# Substitutions in a minibinder against a Luteibacter divalent cation tolerance protein

The target was the divalent cation tolerance protein from Luteibacter.

Target sequence: MGGMSEAIVILIACPPGDVPAALASGLVEAGLAACVNHLPGMRSTYRWEGKVVTDAEDLLLVKTVRESFAAVEAFVAAHHPYEVPEIVALTIAAAHAPYLRWLETSVLASQYGTARS

Starting binder sequence: ESKLERLRRELKELRRQADDLYEETVRLARNPRDREEAYRVLRELMEVYEQIAAKKRAVFAEEARLGGGGSRRGRAARRSR

The predicted pose of the binder on its target:
């Protein structure tokens, strides 16, 4: 039985510069993600020390499976310059079947992370 | 050696361990016959990454206690690295 893993997209906010590209390549090379979209030009508005501030950031959309979440989180937290980086997973409710199969075969945890060794 | 210097040294050593395991994971993942082993090495790497994340938080906390970093936002951690 080849397990069908629940596909997810992980949203990661990054400062502009070299960090998002390094995270993206590192995740794919290690088999943690099938694909990472890198979207520059995000503006993030939040309250900090009593003031509302807006900063420029980049967004990563990490296409992977639920079984990879812990590994992706650990990798990103270890390499991310923020003390508390934004790392949020969303479930992919539906996907084009050939795309989903490609995603699952591209990720180590999908192949080896569930009840399979 | 100050507390901050010790924490930074320990973080550097953990990062070296992680770099070695990461490179091994990548090398093994390139060959389909080795991908199950790549996953086993990746699991070991995840444990080291968890230690790195905890050590980073300790470094950040000590920097803040000593006042050396000035005002920093958690998400915006505008720290130099």
């Amino acid at each position: 039985m080849g397990g069908m893993s629940e596909a997810i997209v992980i949203l990661i906010a990054c400062p502009p510069g070299d960090v998002p590209a390094a995270l993206a390549s590192g995740l794919v090379e290690a088999g943690l993600a099938a694909c990472v979209n890198h979207l520059p030009g995000m503006r993030s508005t939040y309250r900090w020390e009593g003031k509302v501030v807006t900063d420029a950031e980049d967004l990563l959309l990490v296409k992977t499976v639920r079984e990879s979440f812990a590994a992706v989180e650990a990798f990103v937290a270890a390499h991310h310059p923020y003390e508390v980086p934004e790392i949020v997973a969303l479930t992919i409710a539906a996907a084009h079947a050939p795309y989903l199969r490609w995603l699952e075969t591209s990720v180590l945890a999908s192949q080896y992370g569930t009840a399979r060794s | 050696e100050s507390k901050l210097e010790r924490l930074r040294r320990e973080l550097k050593e953990l990062r070296r361990q992680a770099d070695d395991l990461y490179e091994e994971t990548v090398r093994l993942a390139r060959n389909p016959r080795d991908r199950e082993e790549a996953y086993r090495v990746l699991r070991e790497l995840m444990e080291v990454y968890e230690q790195i994340a905890a050590k980073k938080r300790a470094v950040f906390a000590e920097e803040a206690r000593l006042g050396g970093g000035g005002s920093r936002r958690g998400r915006a951690a505008r720290r130099s690295r």

All structures and binding outcomes here were predicted by computation, and none was measured.

## The helical contact face

The first mutant was R15L/Y39F/F60Y. Binder R15 had hydrogen-bonded to the backbone of target A78, binder Y39 had rested against target L108, A109, Y112 and G113, and binder F60 against target E83. For this combination, predicted binding was far lower. F39 kept the tyrosine's partners, but L15 made no stable contact and Y60 only grazed E83. Binder Y49, I52 and K56 also lost contacts along target A78 to H80, suggesting that this stretch had loosened.

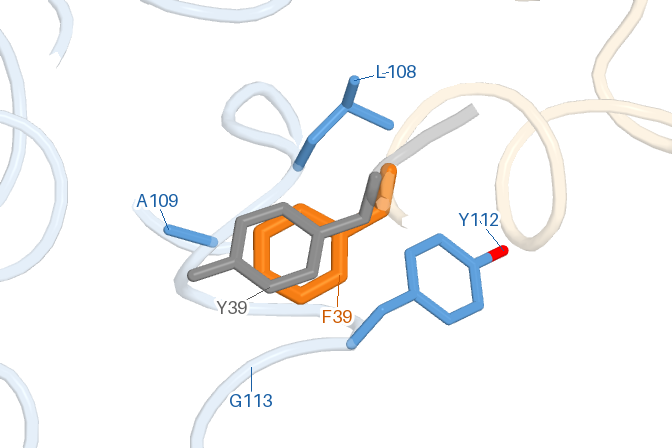
Y39F beside target L108, A109, Y112 and G113, with the old side chain gray, the new one orange and target residues blue. The close-ups each come from a single predicted structure, whose polar contacts are dashed; a bond that most other predictions lack is treated as absent in the text.

Y49M/R73W replaced a tyrosine in binder helix 2 that lay against target A74, F75, A78 and H79, and a helix 3 arginine that brushed target W48. The pair amounted to a large loss in predicted binding. The binder could not be placed reliably. Flexible methionine may have been a poor substitute for a broad ring, although its effect was not isolated.

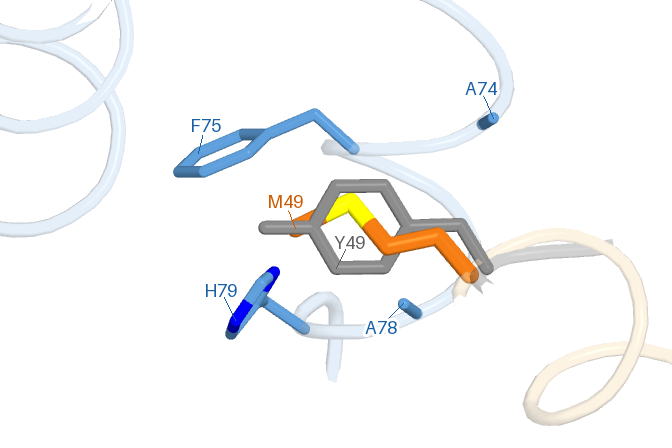
Y49M beside target A74, F75, A78 and H79.

In I52K/K56Y/R78M, the original isoleucine had touched target A78, the lysine had hydrogen-bonded to the backbone of target A77 and H80, and the loop arginine had lacked a regular partner. The predicted verdict was a severely impaired binder. No dependable pose emerged. Placing a charge against alanine and removing the lysine's amino group were both plausible costs.

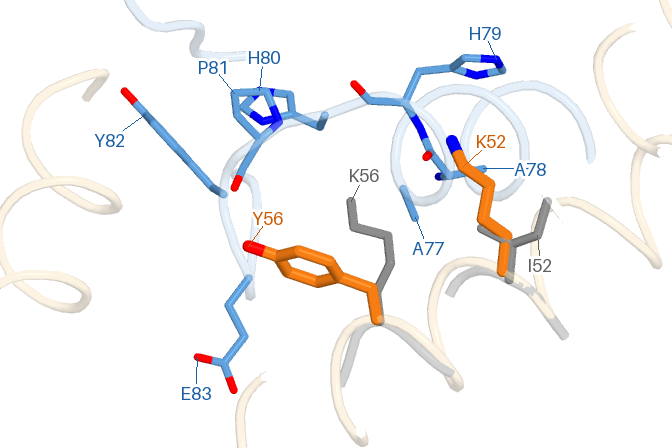
K56Y and I52K laid onto the earlier pose, near target A77 to E83.

V26F/M46L altered a helix 1 valine that met target E29 and A30, and a helix 2 methionine that met target A70 and A71. Computed binding was much lower, and the binder's position was uncertain. Phenylalanine may have been too bulky for the valine's place.

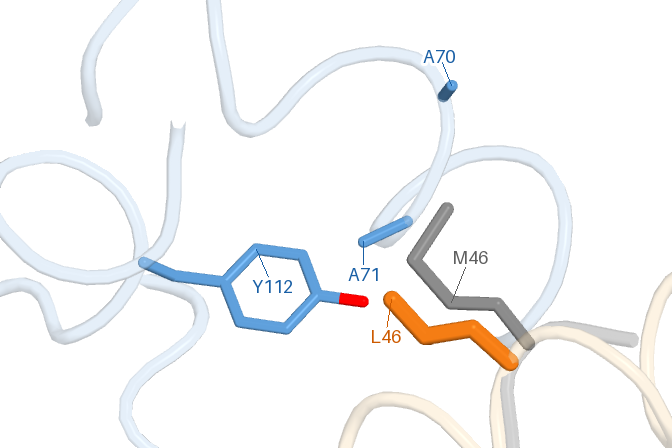
M46L with target A70, A71 and Y112.

I52L/A76E changed the isoleucine on target A78 and a helix 3 alanine that skimmed target D55 and Y82. This proved a non-event for predicted binding, and the starting sequence remained the working design. L52 still reached A78, as might be expected of a similar hydrophobic side chain. E76 found no lasting partner, and binder K56 lost its bond to target H80.

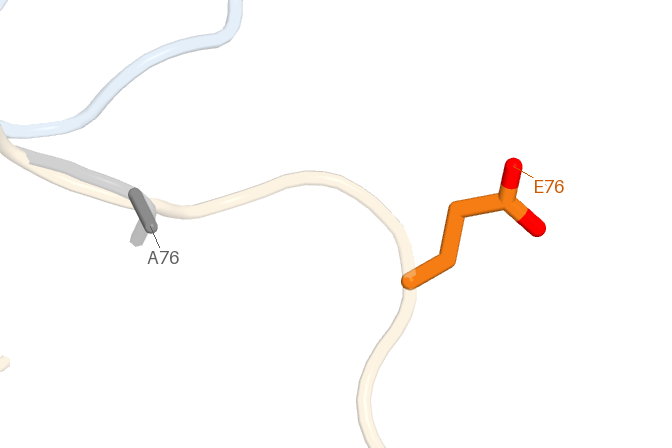
A76E, with the old binder laid onto the new pose and no target residue close enough to draw.

M46F/R79E replaced the methionine on target A70 and A71 and a loop arginine in faint contact with target P81 and E83. The prediction was an equivalent binder, which was not carried forward. F46 kept the methionine's partners and added target A74, while E79 made no stable contact. Position 46 apparently had room for a ring, without evident benefit.

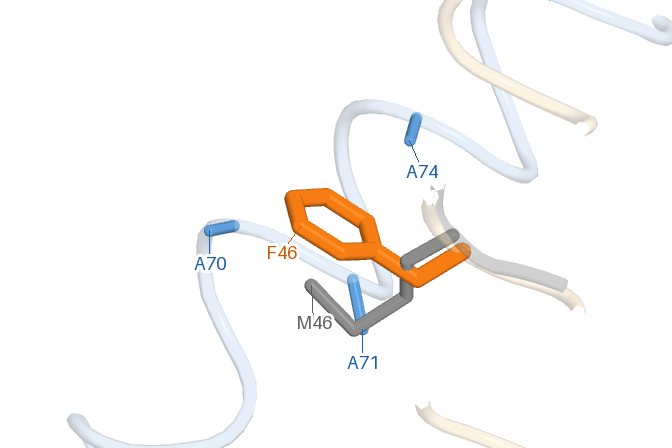
M46F beside target A70, A71 and A74.

Y22V/A76L removed a helix 1 tyrosine that hydrogen-bonded to the backbone of target G26 and lay against target G26, A30 and F75, along with the alanine near target D55 and Y82. Modelled binding fell steeply, leaving no trustworthy pose. Valine has neither the reach nor the hydroxyl of tyrosine, which may explain the loss, though A76L could have contributed.

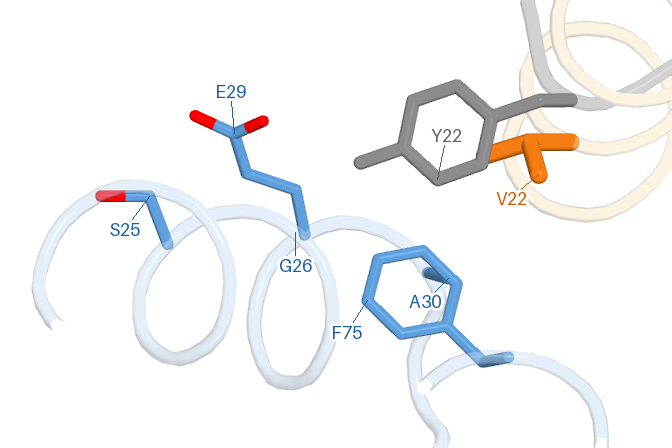
Y22V beside target S25, G26, E29, A30 and F75.

A38Y/M46V/Y49K changed an alanine that just reached target L108, the methionine on target A70 and A71, and the tyrosine on the patch around target F75. Together they were a heavy loss for predicted binding. The complex could not be modelled with confidence. A charged lysine probably suited that largely nonpolar patch poorly, and Y38 may have added crowding.

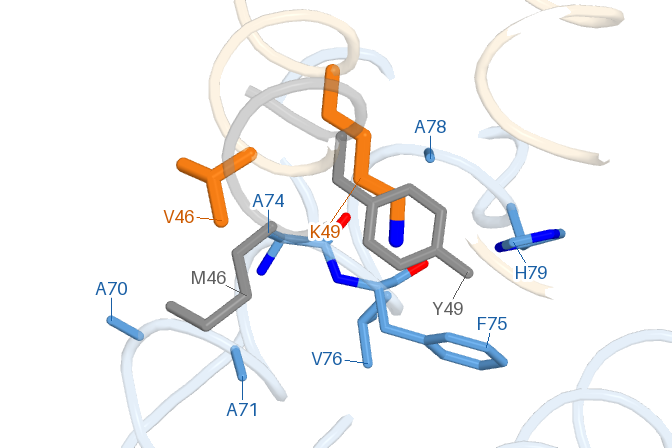
Y49K and M46V near target A70, A71, A74, F75, A78 and H79.

## The flanks and the binder's tail

A38L/R73W put large hydrophobic groups at two marginal contacts, with target L108 and W48 respectively. The computed verdict was a greatly impaired binder with no reliable placement. Such light original contacts did not explain the size of the loss.

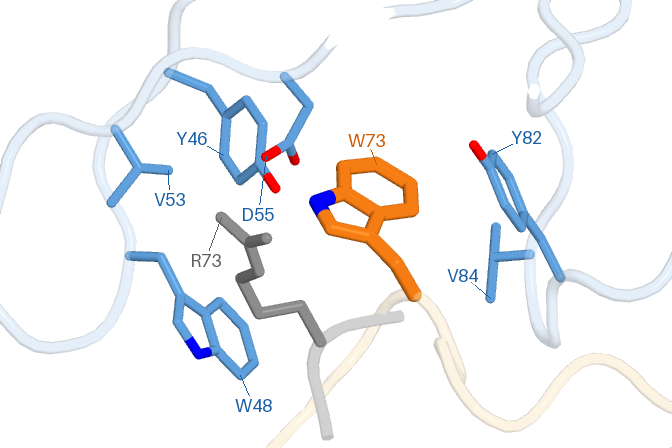
R73W among target Y46, W48, V53, D55, Y82 and V84.

S71T/R78M changed two loop residues that had no persistent target contact. Predicted binding held steady, and the working design was retained. T71 stayed free, M78 grazed target Y82, and binder R75 gained contact with target Y46, additions that seemed to matter little.

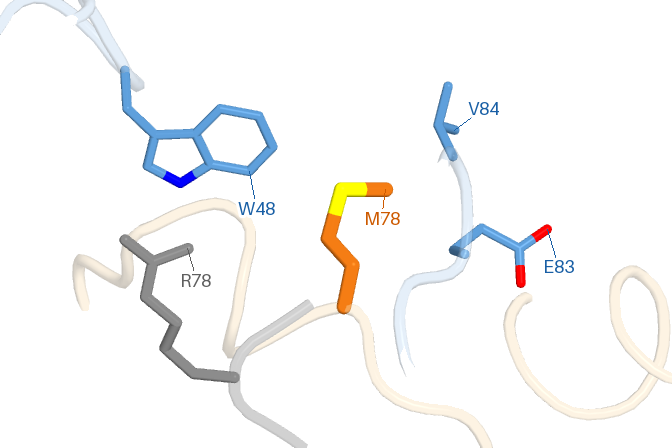
R78M near target W48, E83 and V84, with the old binder laid onto the new pose.

E36Q/A38L/K56R altered a glutamate resting on target Y112, the alanine near target L108 and the lysine bonded to target A77 and H80. The result was a large predicted loss, without a credible pose. Every mutant enlarging binder A38 had now fared badly, hinting at limited space, although each carried other substitutions.

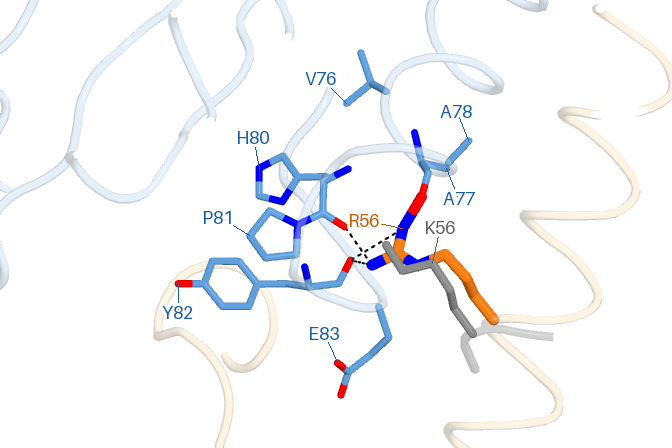
K56R near target A77, A78, H80 and E83.

Y39F/F60R changed the tyrosine on target L108, A109, Y112 and G113 and the phenylalanine on target E83. The binder was predicted to be impaired. R60 formed a salt bridge with E83, but F39 lost G113, binder R15 lost its bond to target A78, and binder T25 left target A30. The new charge pair apparently did not offset these losses.

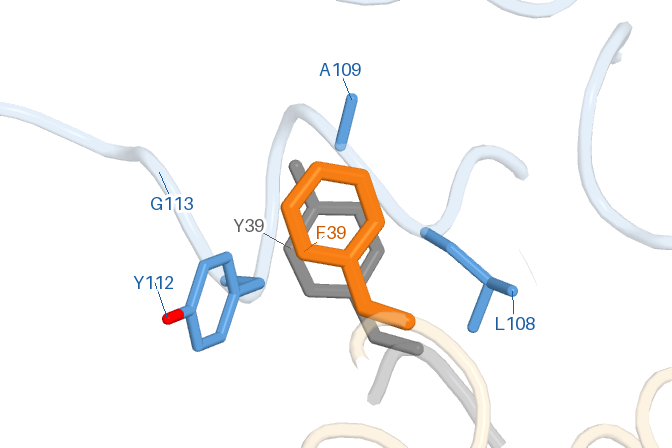
Y39F beside target L108, A109, Y112 and G113.

Y49F/F60R/S71A involved the tyrosine on the target F75 patch, the phenylalanine on target E83 and a free loop serine. Expected binding was far lower, and no pose was convincing. Because the previous F60R mutant had suffered less, the hydroxyl of binder Y49 may have mattered, though no hydrogen bond to the target accounted for this.

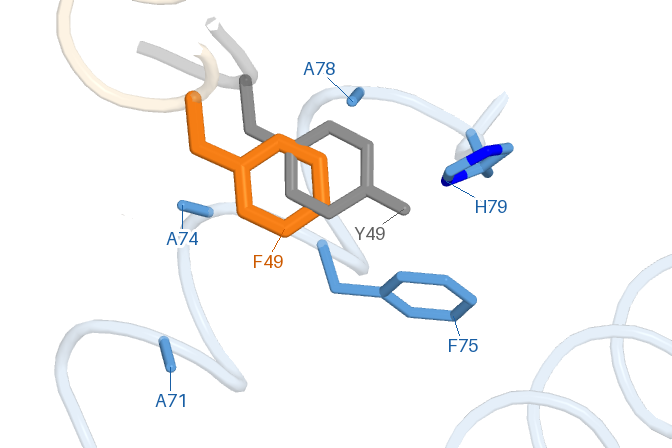
Y49F beside target A71, A74, F75, A78 and H79.

## Helix 2 and the C-terminal segment

K56R/A76G replaced the lysine bonded to the backbone of target A77 and H80, and the alanine skimming target D55 and Y82. This was a loss for predicted binding. The pose shifted, R56 bonded only to A77, G76 had no regular partner, and binder I52 left target A78. Arginine's broader tip may have fitted the backbone less well, or glycine may have destabilized helix 3.

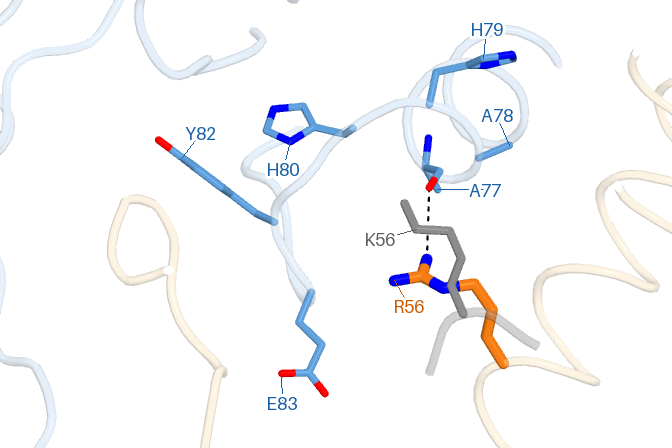
K56R beside target A77, A78, H79 and H80.

Y39E/M46T/R78Y changed the tyrosine on the patch around target Y112, the methionine on target A70 and A71, and the unengaged loop arginine. The predicted verdict was a greatly improved binder, which became the working design. Of the old partners, E39 kept only Y112 and T46 only A71, while Y78 lay against target E83 and formed a backbone-to-backbone hydrogen bond with it. Binder L42 gained target L108 and binder A53 gained target A77, although binder T25 lost target A30. A smaller residue at 46 may have let helix 2 settle closer while Y78 secured the tail, but no substitution could be credited alone.

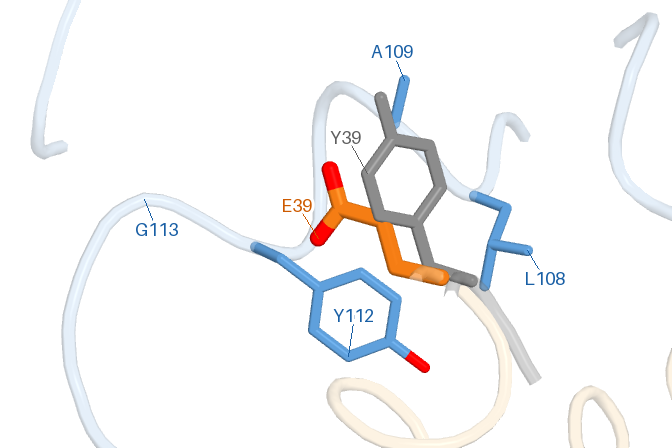
Y39E beside target L108, A109, Y112 and G113.

E39Y/A53V restored tyrosine in place of the glutamate on target Y112 and enlarged the alanine on target A77. Predicted binding was higher than for the working design, and both substitutions were kept. In a shifted pose, Y39 regained target L108, A109 and G113, and V53 spanned target A77 and A78. Binder Y22 added a hydrogen bond to target E29, and binder T25 returned to target A30. Fuller coverage of nonpolar surface was the likely reason.

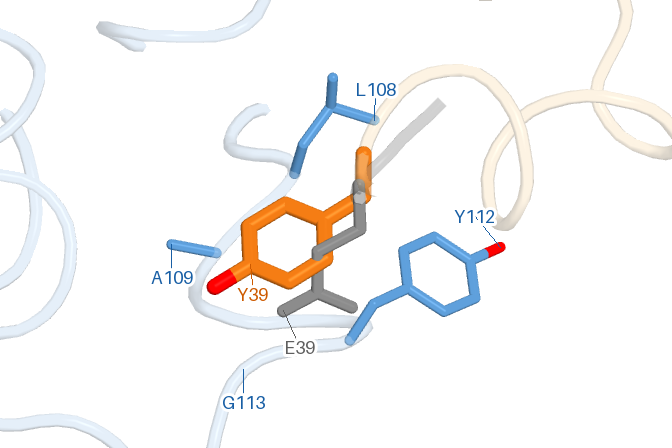
E39Y beside target L108, A109, Y112 and G113.

## The whole interface

The best design overall carried M46T/A53V/R78Y. It had a confidently modelled interface and was predicted to bind far better than the starting binder. Its Y78 now rested on target P81.

Final binder sequence: ESKLERLRRELKELRRQADDLYEETVRLARNPRDREEAYRVLRELTEVYEQIVAKKRAVFAEEARLGGGGSRRGRAAYRSR

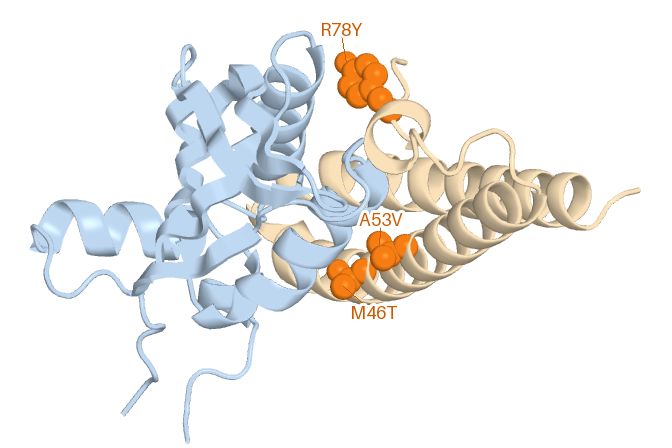
The final complex, with the target pale blue, the binder pale orange and the M46T, A53V and R78Y side chains as orange spheres.

The predictions favored binder tyrosines spread over the target's alanine-rich helices: Y22 on target G26, A30 and F75, Y49 on target A74, F75, A78 and H79, and Y39 around target L108 and Y112. Of these, only Y39 was replaced in a mutant that improved. They also favored keeping binder R15 and K56 as hydrogen-bond donors to the target backbone at A77, A78 and H80, and binder F60 against target E83. In combination, they preferred a compact threonine at binder position 46, a small hydrophobic valine at 53 and an aromatic tyrosine at 78.

The binder changes to avoid, each inferred from mutants with several substitutions, were replacing Y22, Y49 or K56, adding bulk at 26 or 38, placing tryptophan at 73, and trading F60 for a salt bridge.